The target is a GNAT family N-acetyltransferase from Alphaproteobacteria.

Target sequence: MTPSSDDTTNQGASNQADGNADTGREVSDAYIQPAGRLDAPVIAALQNDVFPAEPWSESDVASLIQGPGAIAFLANGRDFGEVMPLGFVLARVAADEAEILTLGVLEDVRRKGLGRRLVESVADKARAQGAQRLHLEVAARNTAARDLYANRQFTEVGRRQNYYDDHGDGPDDAILLSRDLR

Starting nanobody binder, numbered sequentially along the chain: QVQLVETGGGLVQAGGSLRLSCAASGSTSRVVMMGWFRQAPGKEREFVATIRLRSGLPYYADSVKGRFTISRDNGKNMVYLQMHSLKPEDTAIYYCAAFAGLRDGSGDTIDYWGQGTQVTVSS

Structure prediction before any mutation:
Amino acid sequence: MTPSSDDTTNQGASNQADGNADTGREVSDAYIQPAGRLDAPVIAALQNDVFPAEPWSESDVASLIQGPGAIAFLANGRDFGEVMPLGFVLARVAADEAEILTLGVLEDVRRKGLGRRLVESVADKARAQGAQRLHLEVAARNTAARDLYANRQFTEVGRRQNYYDDHGDGPDDAILLSRDLR
Amino acid sequence: QVQLVETGGGLVQAGGSLRLSCAASGSTSRVVMMGWFRQAPGKEREFVATIRLRSGLPYYADSVKGRFTISRDNGKNMVYLQMHSLKPEDTAIYYCAAFAGLRDGSGDTIDYWGQGTQVTVSS
């Protein structure tokens, strides 16, 4: 007889709601703004928070932001009267193609449409820079990201078997998604 | 289910330094962010600094940038506020706060607060 640890979803919610907590926190007034090289430390920290298994250094982020065709946005919101970063996206335009390199929203502020707004901001900026299509690759196992993109007019246009982490034994495929910007 | 205990408050001369500590105990596994807030007499409670526990990303109110540093020790469930170049207007009760995510994926948090510790900066 094995323990039912996979049934964790039903025990925590009622206990968390009944603690000695005060529900005074409210995140509001979210907006998307362009990001530059001075935002690289914040973007790297957000990447490491959202994707702790895929950390990026500040210098790598700064190099990407300063590269040709770079597009970067932050999602900011008001929390406790202060504007704070809540999410991010990095993308790149080359000729008539654009690619999302990474996109993330902090887990405790999801379901406020920030991911959708970040994608649309990239799409608008890339189109204005001449891109006709927006591409990305996502790990087949990253179902949350795949759901986001499926709802944003992306369709699967390819798949690369065993693309992530080298081994032929692990089925860590890359799913290639594309969206028409015209 | 999260208890927060602040220490380190006291009386200090203007220009001086203090270090506040906050110990978190109880059901801390879902705490995603901790921070410091303060309330001066006759004023509303205001944000001072937060730190995200997974990444260490700190954020500061403009009034304290360059003077205060927030840090964490996840192994001890501790968060610290190092305060330098203190001014009389920093006088307040300083509260530790912890923000825990709900399991249901709602994006809401349960907010926990400590009892507060008095910081008094004499001119």
């Amino acid at each position: 007889m094995t323990p039912s640890s996979d049934d964790t979803t039903n025990q925590g919610a009622s206990n968390q709601a009944d603690g000695n907590a005060d529900t005074g926190r409210e995140v509001s007034d979210a907006y998307i703004q362009p990001a530059g090289r001075l935002d690289a430390p914040v973007i790297a920290a957000l990447q490491n928070d959202v994707f702790p298994a895929e950390p990026w250094s500040e210098s790598d982020v700064a190099s990407l932001i300063q590269g040709p065709g770079a597009i970067a946005f932050l999602a900011n919101g008001r929390d406790f009267g202060e504007v704070m970063p809540l999410g991010f996206v990095l993308a790149r335009v080359a000729a008539d193609e654009a690619e999302i390199l990474t996109l993330g929203v902090l887990e405790d502020v999801r379901r406020k449409g920030l991911g959708r707004r970040l994608v649309e901001s990239v799409a608008d900026k890339a189109r204005a820079q001449g891109a006709q299509r927006l591409h990305l690759e996502v790990a087949a196992r990253n179902t949350a990201a795949r759901d986001l993109y499926a709802n944003r007019q992306f369709t699967e246009v390819g798949r690369r078997q065993n693309y992530y982490d080298d081994h032929g034994d692990g089925p860590d495929d890359a799913i290639l998604l594309s969206r028409d910007l015209r | 289910q999260v208890q927060l205990v602040e220490t380190g408050g006291g009386l200090v001369q203007a220009g001086g330094s203090l270090r506040l500590s906050c110990a978190a105990s109880g059901s801390t596994s879902r705490v995603v962010m901790m921070g410091w807030f303060r309330q001066a007499p006759g004023k509303e409670r205001e944000f001072v600094a937060t730190i995200r526990l997974r990444s260490g990303l700190p954020y500061y109110a403009d009034s304290v940038k360059g003077r205060f540093t927030i840090s964490r020790d996840n192994g001890k469930n501790m968060v610290y506020l190092q305060m330098h170049s203190l001014k009389p207007e920093d006088t307040a009760i300083y509260y530790c706060a912890a923000f825990a995510g709900l399991r249901d994926g709602s994006g809401d948090t349960i907010d926990y607060w400590g009892q507060g510790t008095q910081v008094t900066v004499s001119s």

All structures and binding effects here are computed predictions, not experimental measurements.

Q: Is predicted binding preserved, improved or reduced by the binder swaps p.Ser55Gly, p.Arg103Asn and p.Gly107Asp?

A: Sharply reduced, with no reliable pose, so the starting design remains the running best. Glycine removes the CDR2 hydroxyl that hydrogen-bonds to target Asp49. In CDR3, Arg103 has no lasting contact, but Asp107 puts an acid near target Glu107 and Asp108. The lost bond and charge repulsion are both plausible causes.

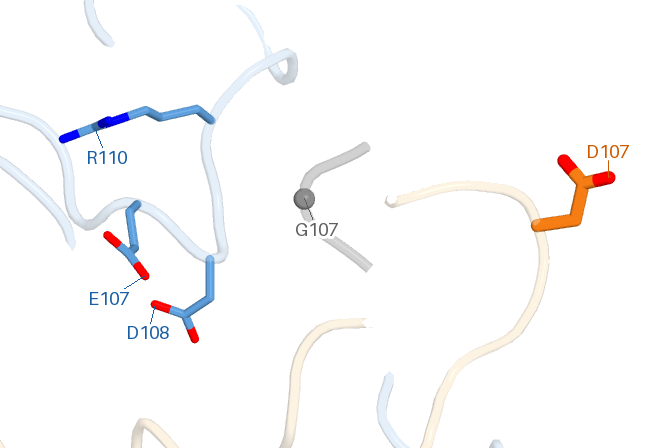
The swap p.Gly107Asp, overlaid on the earlier pose (old residue gray, new orange), with target Glu107, Asp108 and Arg110 in blue. Dashes in these pictures mark polar contacts in a single prediction; a bond that most other predictions lack is treated as absent in the text.

Q: Is the p.Thr109Val mutant predicted to bind more strongly than the running best?

A: No, more weakly, and it is dropped. Thr109 in CDR3 rests against target Arg25. Valine has a similar shape without the hydroxyl, but the mutant's pose is too uncertain to show why that matters.

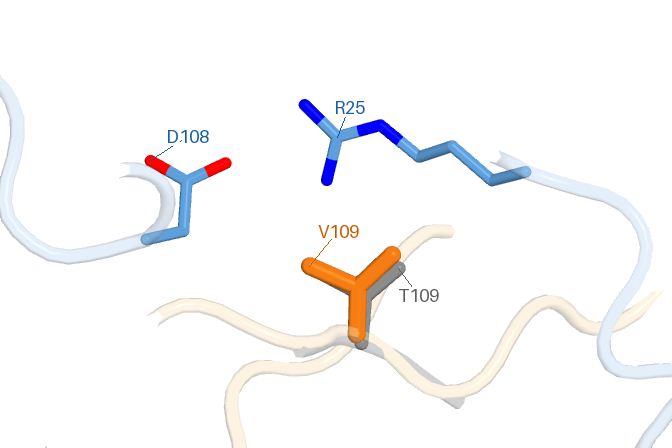
The swap p.Thr109Val, overlaid on the earlier pose, with target Arg25 and Asp108.

Q: How should the mutant with p.Thr28Ile, p.Tyr59Trp and p.Arg103Ser rank against the running best in predicted binding?

A: Above it, and all three swaps carry forward. Tyr59 in CDR2 lies against target Met84 and Pro85. In a shifted pose, the larger tryptophan keeps both, reaches target Val83 and hydrogen-bonds to its backbone. Binder positions 28 and 103 make no stable contact before or after, so Trp59 is the likeliest contributor, though it is not tested alone.

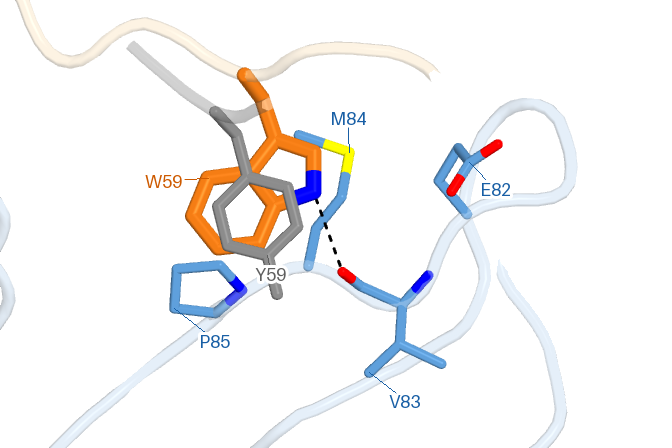
The swap p.Tyr59Trp with target Glu82, Val83, Met84 and Pro85.

Q: Do p.Met33Lys, p.Gly101Leu and p.Leu102Arg together improve, impair or maintain predicted binding?

A: They likely improve it, giving a new running best. In CDR1, Met33 leans on target Phe80, whereas Lys33 forms salt bridges with target Asp79 and Asp108. In CDR3, Leu101 reaches target Glu107 and Asp108, which glycine does not, while position 102 stays out of steady contact. Charge pairing and added packing may both help.

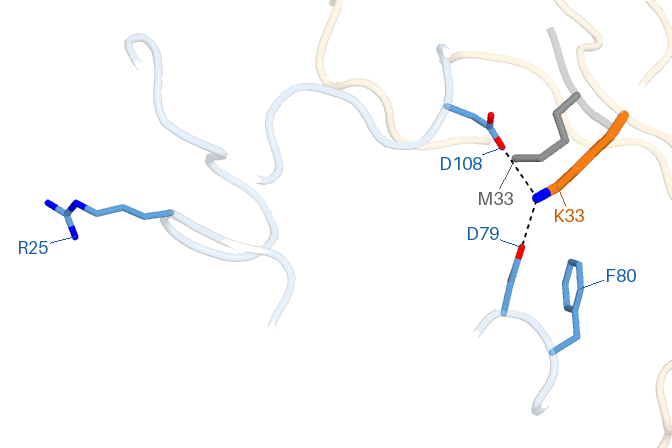
The swap p.Met33Lys with target Arg25, Asp79, Phe80 and Asp108.

Q: Would p.Phe99Lys be expected to strengthen the binder's grip?

A: Yes, and it carries forward. Both side chains at this CDR3 position touch target Phe80. As the pose shifts, binder Thr50, Leu57 and Ala97 gain contacts with target Met84, Leu46 and Phe80, respectively, while binder Phe47 leaves Phe80. Binder Asp62 also moves away from the like-charged target Glu82. Lysine forms no salt bridge here, so the benefit may come from this reseating.

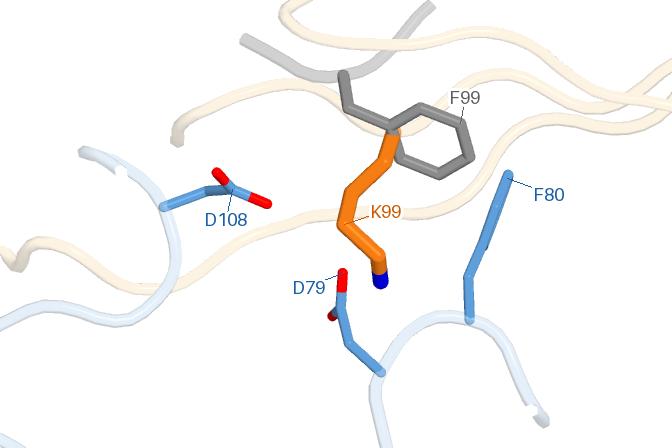
The swap p.Phe99Lys with target Asp79, Phe80 and Asp108.

Q: Is predicted binding preserved, improved or reduced following p.Lys33Arg, p.Trp59Leu and p.Lys99Phe?

A: Roughly preserved, and the running best stands. Arg33 keeps the salt bridge to target Asp79 but not Asp108. Leu59 gives up target Val83 and Pro85, keeps Met84, and meets Asp79 and Glu82. Phe99 still touches target Phe80. In the shifted pose, binder Phe47 regains Phe80 while Ala97 loses it, so gains and losses may cancel.

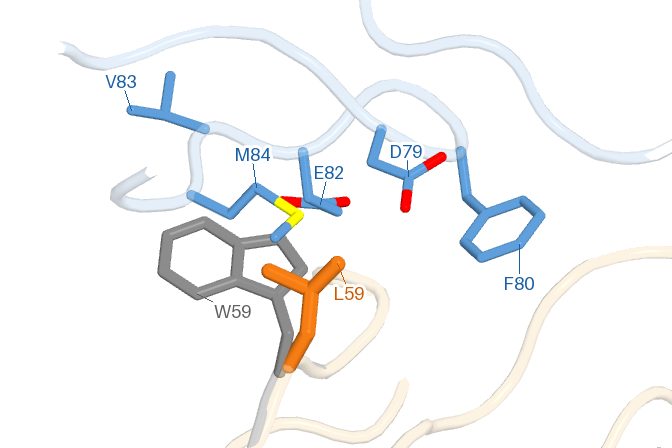
The swap p.Trp59Leu, with the old binder overlaid on the new pose, near target Asp79, Phe80, Glu82 and Met84.

Q: Is the mutant with p.Arg52Lys, p.Ser55Phe and p.Leu101Ala a stronger predicted binder than the running best?

A: No, much weaker, and it is discarded. In CDR2, Lys52 retains arginine's salt bridges to target Asp49 and Asp108 but loses target Leu106. Phe55 touches Asp49 and target Pro52 but cannot hydrogen-bond. Ala101 falls short of target Glu107 and Asp108. The pose moves, and binder Arg54 loses its bond to the Asp49 backbone. Keeping the charges is apparently not enough.

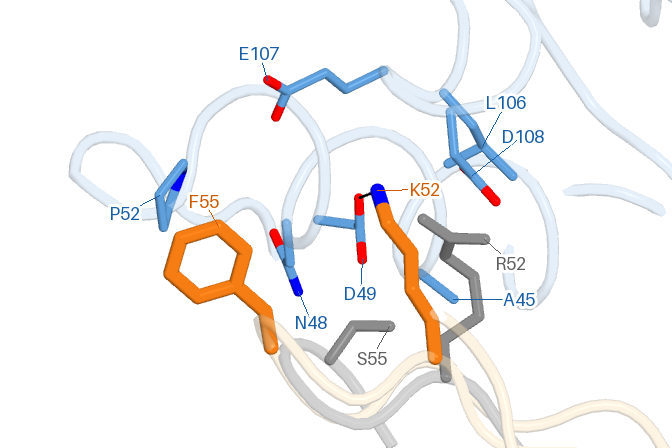
The swaps p.Arg52Lys and p.Ser55Phe with target Asp49, Pro52, Leu106 and Asp108.

Q: Where should predicted binding place the mutant with p.Gly35Phe, p.Ser55Asp and p.Ser106Thr?

A: Far below the running best, which stays, and no dependable pose emerges. Phe35 adds a ring in CDR1 where glycine just grazes target Phe80. Asp55 replaces a hydrogen-bond donor to target Asp49 with a like charge. Thr106 adds branching where the CDR3 backbone bonds to target Arg111. Crowding or repulsion could be responsible.

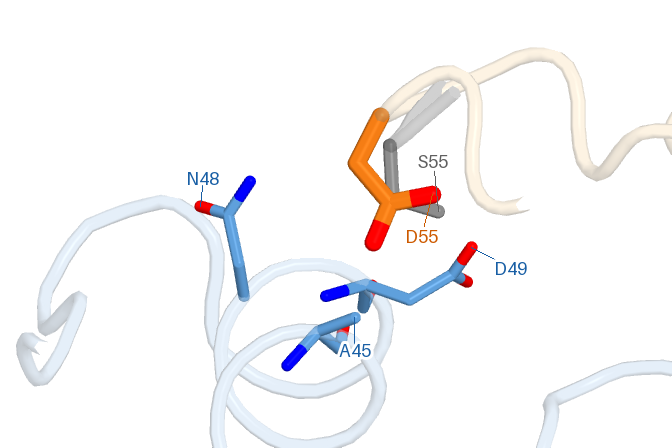
The swap p.Ser55Asp, overlaid on the earlier pose, with target Ala45, Asn48 and Asp49.

Q: Is p.Ser55Lys likely to improve, impair or maintain binding?

A: It likely impairs binding and is not kept. Despite its positive charge, lysine does not pair with target Asp49, touching target Pro52 instead. In the shifted pose, binder Lys99 gains a salt bridge to target Asp108, but binder Ser106 loses target Arg111. This lone swap suggests that serine's short hydrogen bond suits Asp49 better than a long basic chain does.

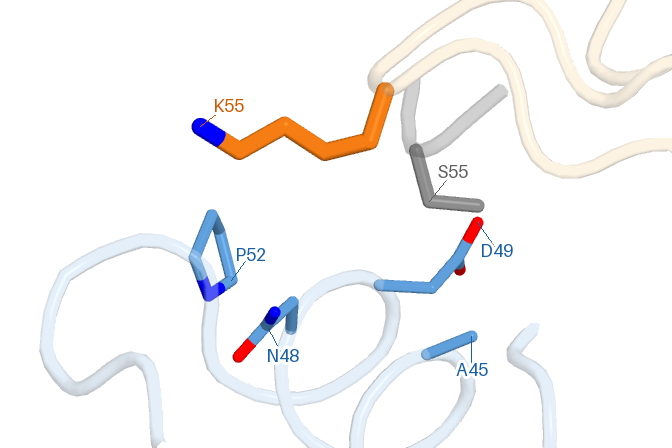
The swap p.Ser55Lys with target Ala45, Asn48, Asp49 and Pro52.

Q: Would p.Lys33Arg with p.Leu57Phe tighten the predicted grip?

A: Yes, and this mutant becomes the running best. Arg33 holds target Asp79 and Phe80 but releases Asp108, which binder Lys99 picks up as the pose shifts. In CDR2, Phe57 adds target Val42 to leucine's contacts with Ala45 and Leu46. The ring plausibly covers this hydrophobic helix face better, though the two swaps share the credit.

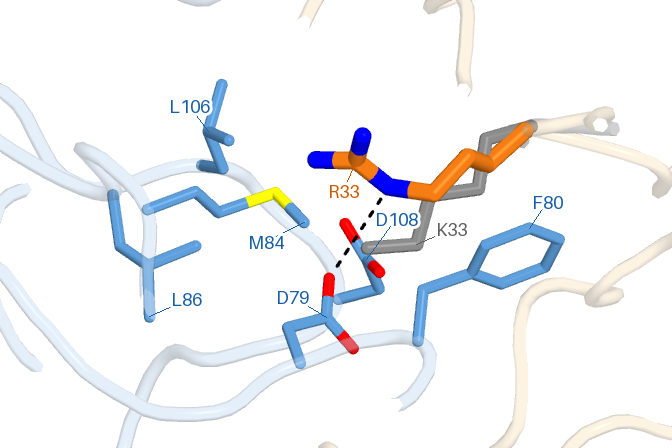
The swap p.Lys33Arg with target Asp79, Phe80, Met84 and Asp108.

Q: Does p.Lys99Phe alone preserve, improve or reduce predicted binding?

A: It reduces it, so lysine stays. Lys99 now bridges target Asp79 and Asp108, while phenylalanine only rests against target Arg25 and Phe80. Binder Arg33, Phe47 and Thr50 slip off Phe80, and Arg33, though regaining Asp108, nears the like-charged Arg25. Both single swaps at position 99 favor lysine, perhaps for how it seats the binder as well as for its salt bridges. The earlier tie with Phe99 involves two other swaps.

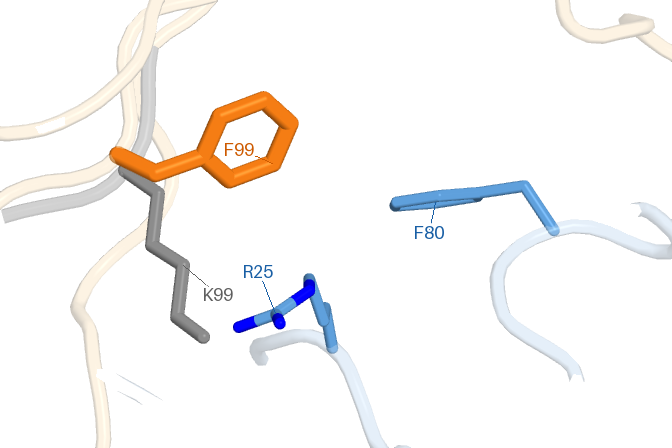
The swap p.Lys99Phe, with the old binder overlaid on the new pose, near target Arg25 and Phe80.

Q: Is the mutant with p.Arg54Val, p.Phe57Asp and p.Ala98Tyr expected to bind more strongly than the running best?

A: No, far more weakly, with no trustworthy pose, and it is set aside. Valine cannot replace the CDR2 arginine's salt bridges to target Asp49 and Glu107. Asp57 brings a charge to the hydrophobic helix face, and Tyr98 adds CDR3 bulk where alanine only brushes target Phe80. Any of these could contribute.

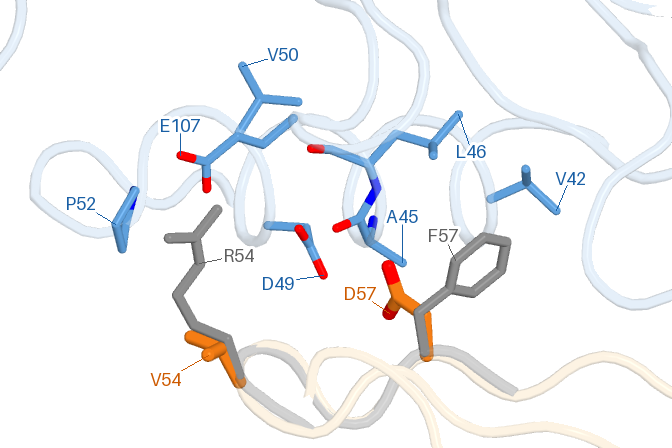
The swaps p.Arg54Val and p.Phe57Asp, overlaid on the earlier pose, with target Val42, Leu46, Asp49 and Glu107.

Q: How should the mutant with p.Arg33Gln, p.Phe57Leu and p.Trp59Tyr rank in predicted binding?

A: Below the running best, which is retained. Gln33 turns the salt bridge with target Asp79 into a hydrogen bond. Leu57 leaves target Val42 and Leu46 for Asp49 and Leu106, and binder Arg52 trades target Asp49 for Asp79. Tyr59 keeps target Met84 and Pro85 and bonds to the Val83 backbone, so the lost charge and thinner helix coverage seem likelier causes.

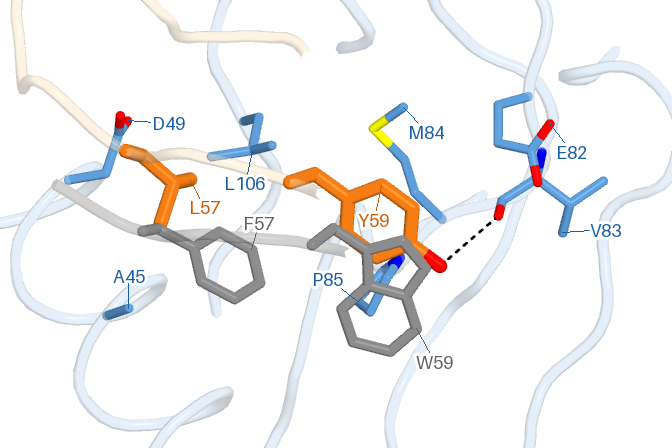
The swaps p.Trp59Tyr and p.Phe57Leu with target Ala45, Asp49, Val83, Met84 and Pro85.

Q: Should p.Leu101Phe be expected to improve, impair or maintain binding?

A: It likely maintains binding, and leucine stays. Both side chains lie against target Glu107 and Asp108, although binder Arg54 loses target Pro52 in the mutant. The ring seems to offer nothing beyond what leucine supplies.

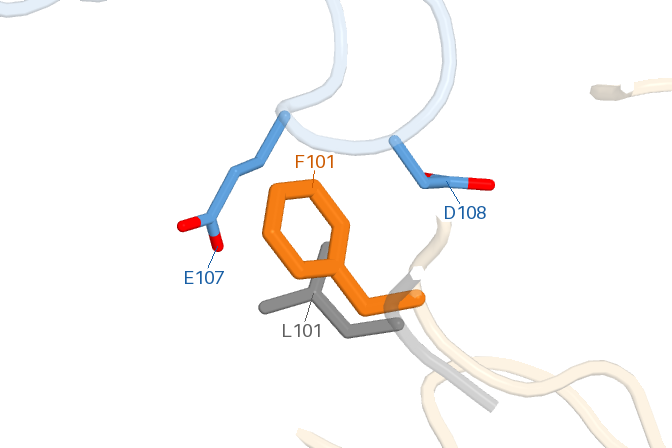
The swap p.Leu101Phe with target Glu107 and Asp108.

Q: Would p.Arg33Leu, p.Gly35Leu and p.Gly107Ser strengthen the modelled grip?

A: No, they weaken it greatly and are dropped. Leu33 and Leu35 both touch target Phe80, but the salt bridge from position 33 to target Asp79 is gone. Ser107, like glycine, hardly meets the target. As the pose shifts, binder Thr50 loses target Phe80 and Met84, and binder Phe57 loses target Leu46. The added bulk may displace existing contacts.

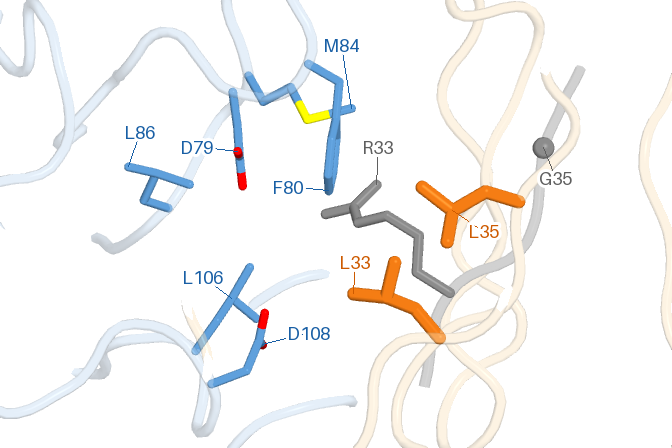
The swaps p.Arg33Leu and p.Gly35Leu with target Asp79, Phe80, Met84 and Asp108.

The best design overall is the mutant that adds p.Lys33Arg and p.Leu57Phe. It has a confidently modelled interface and far better predicted binding than the start, from which it differs by p.Thr28Ile, p.Met33Arg, p.Leu57Phe, p.Tyr59Trp, p.Phe99Lys, p.Gly101Leu, p.Leu102Arg and p.Arg103Ser.

Final sequence: QVQLVETGGGLVQAGGSLRLSCAASGSISRVVRMGWFRQAPGKEREFVATIRLRSGFPWYADSVKGRFTISRDNGKNMVYLQMHSLKPEDTAIYYCAAKALRSDGSGDTIDYWGQGTQVTVSS

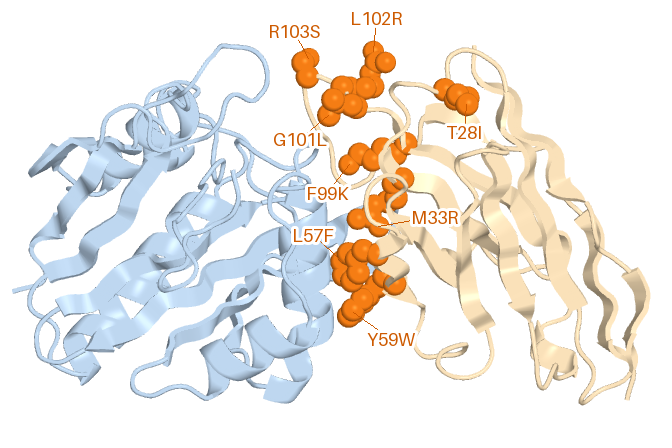
The final complex, with the target pale blue, the binder pale orange and the changed side chains as orange spheres.

Against this target, the predictions favor basic side chains at binder positions 33, 52, 54 and 99, facing target Asp49, Asp79, Glu107 and Asp108. They also favor serine at 55 for its hydrogen bond to Asp49, and leucine or phenylalanine at 101. Aromatics suit the hydrophobic patches, with binder Phe57 on target Val42, Ala45 and Leu46, and binder Trp59 on target Met84 and Pro85. Target Phe80 is cradled by binder residues including framework Phe37 and Phe47, Thr50 and Ala97.

The predictions disfavor lysine at binder position 55, valine at 109 and phenylalanine in place of Lys99. With less certainty, since these swaps come in groups, they also argue against acids at 55, 57 or 107, bulk at 35 or 98, and removing the positive charge at 33 or 54.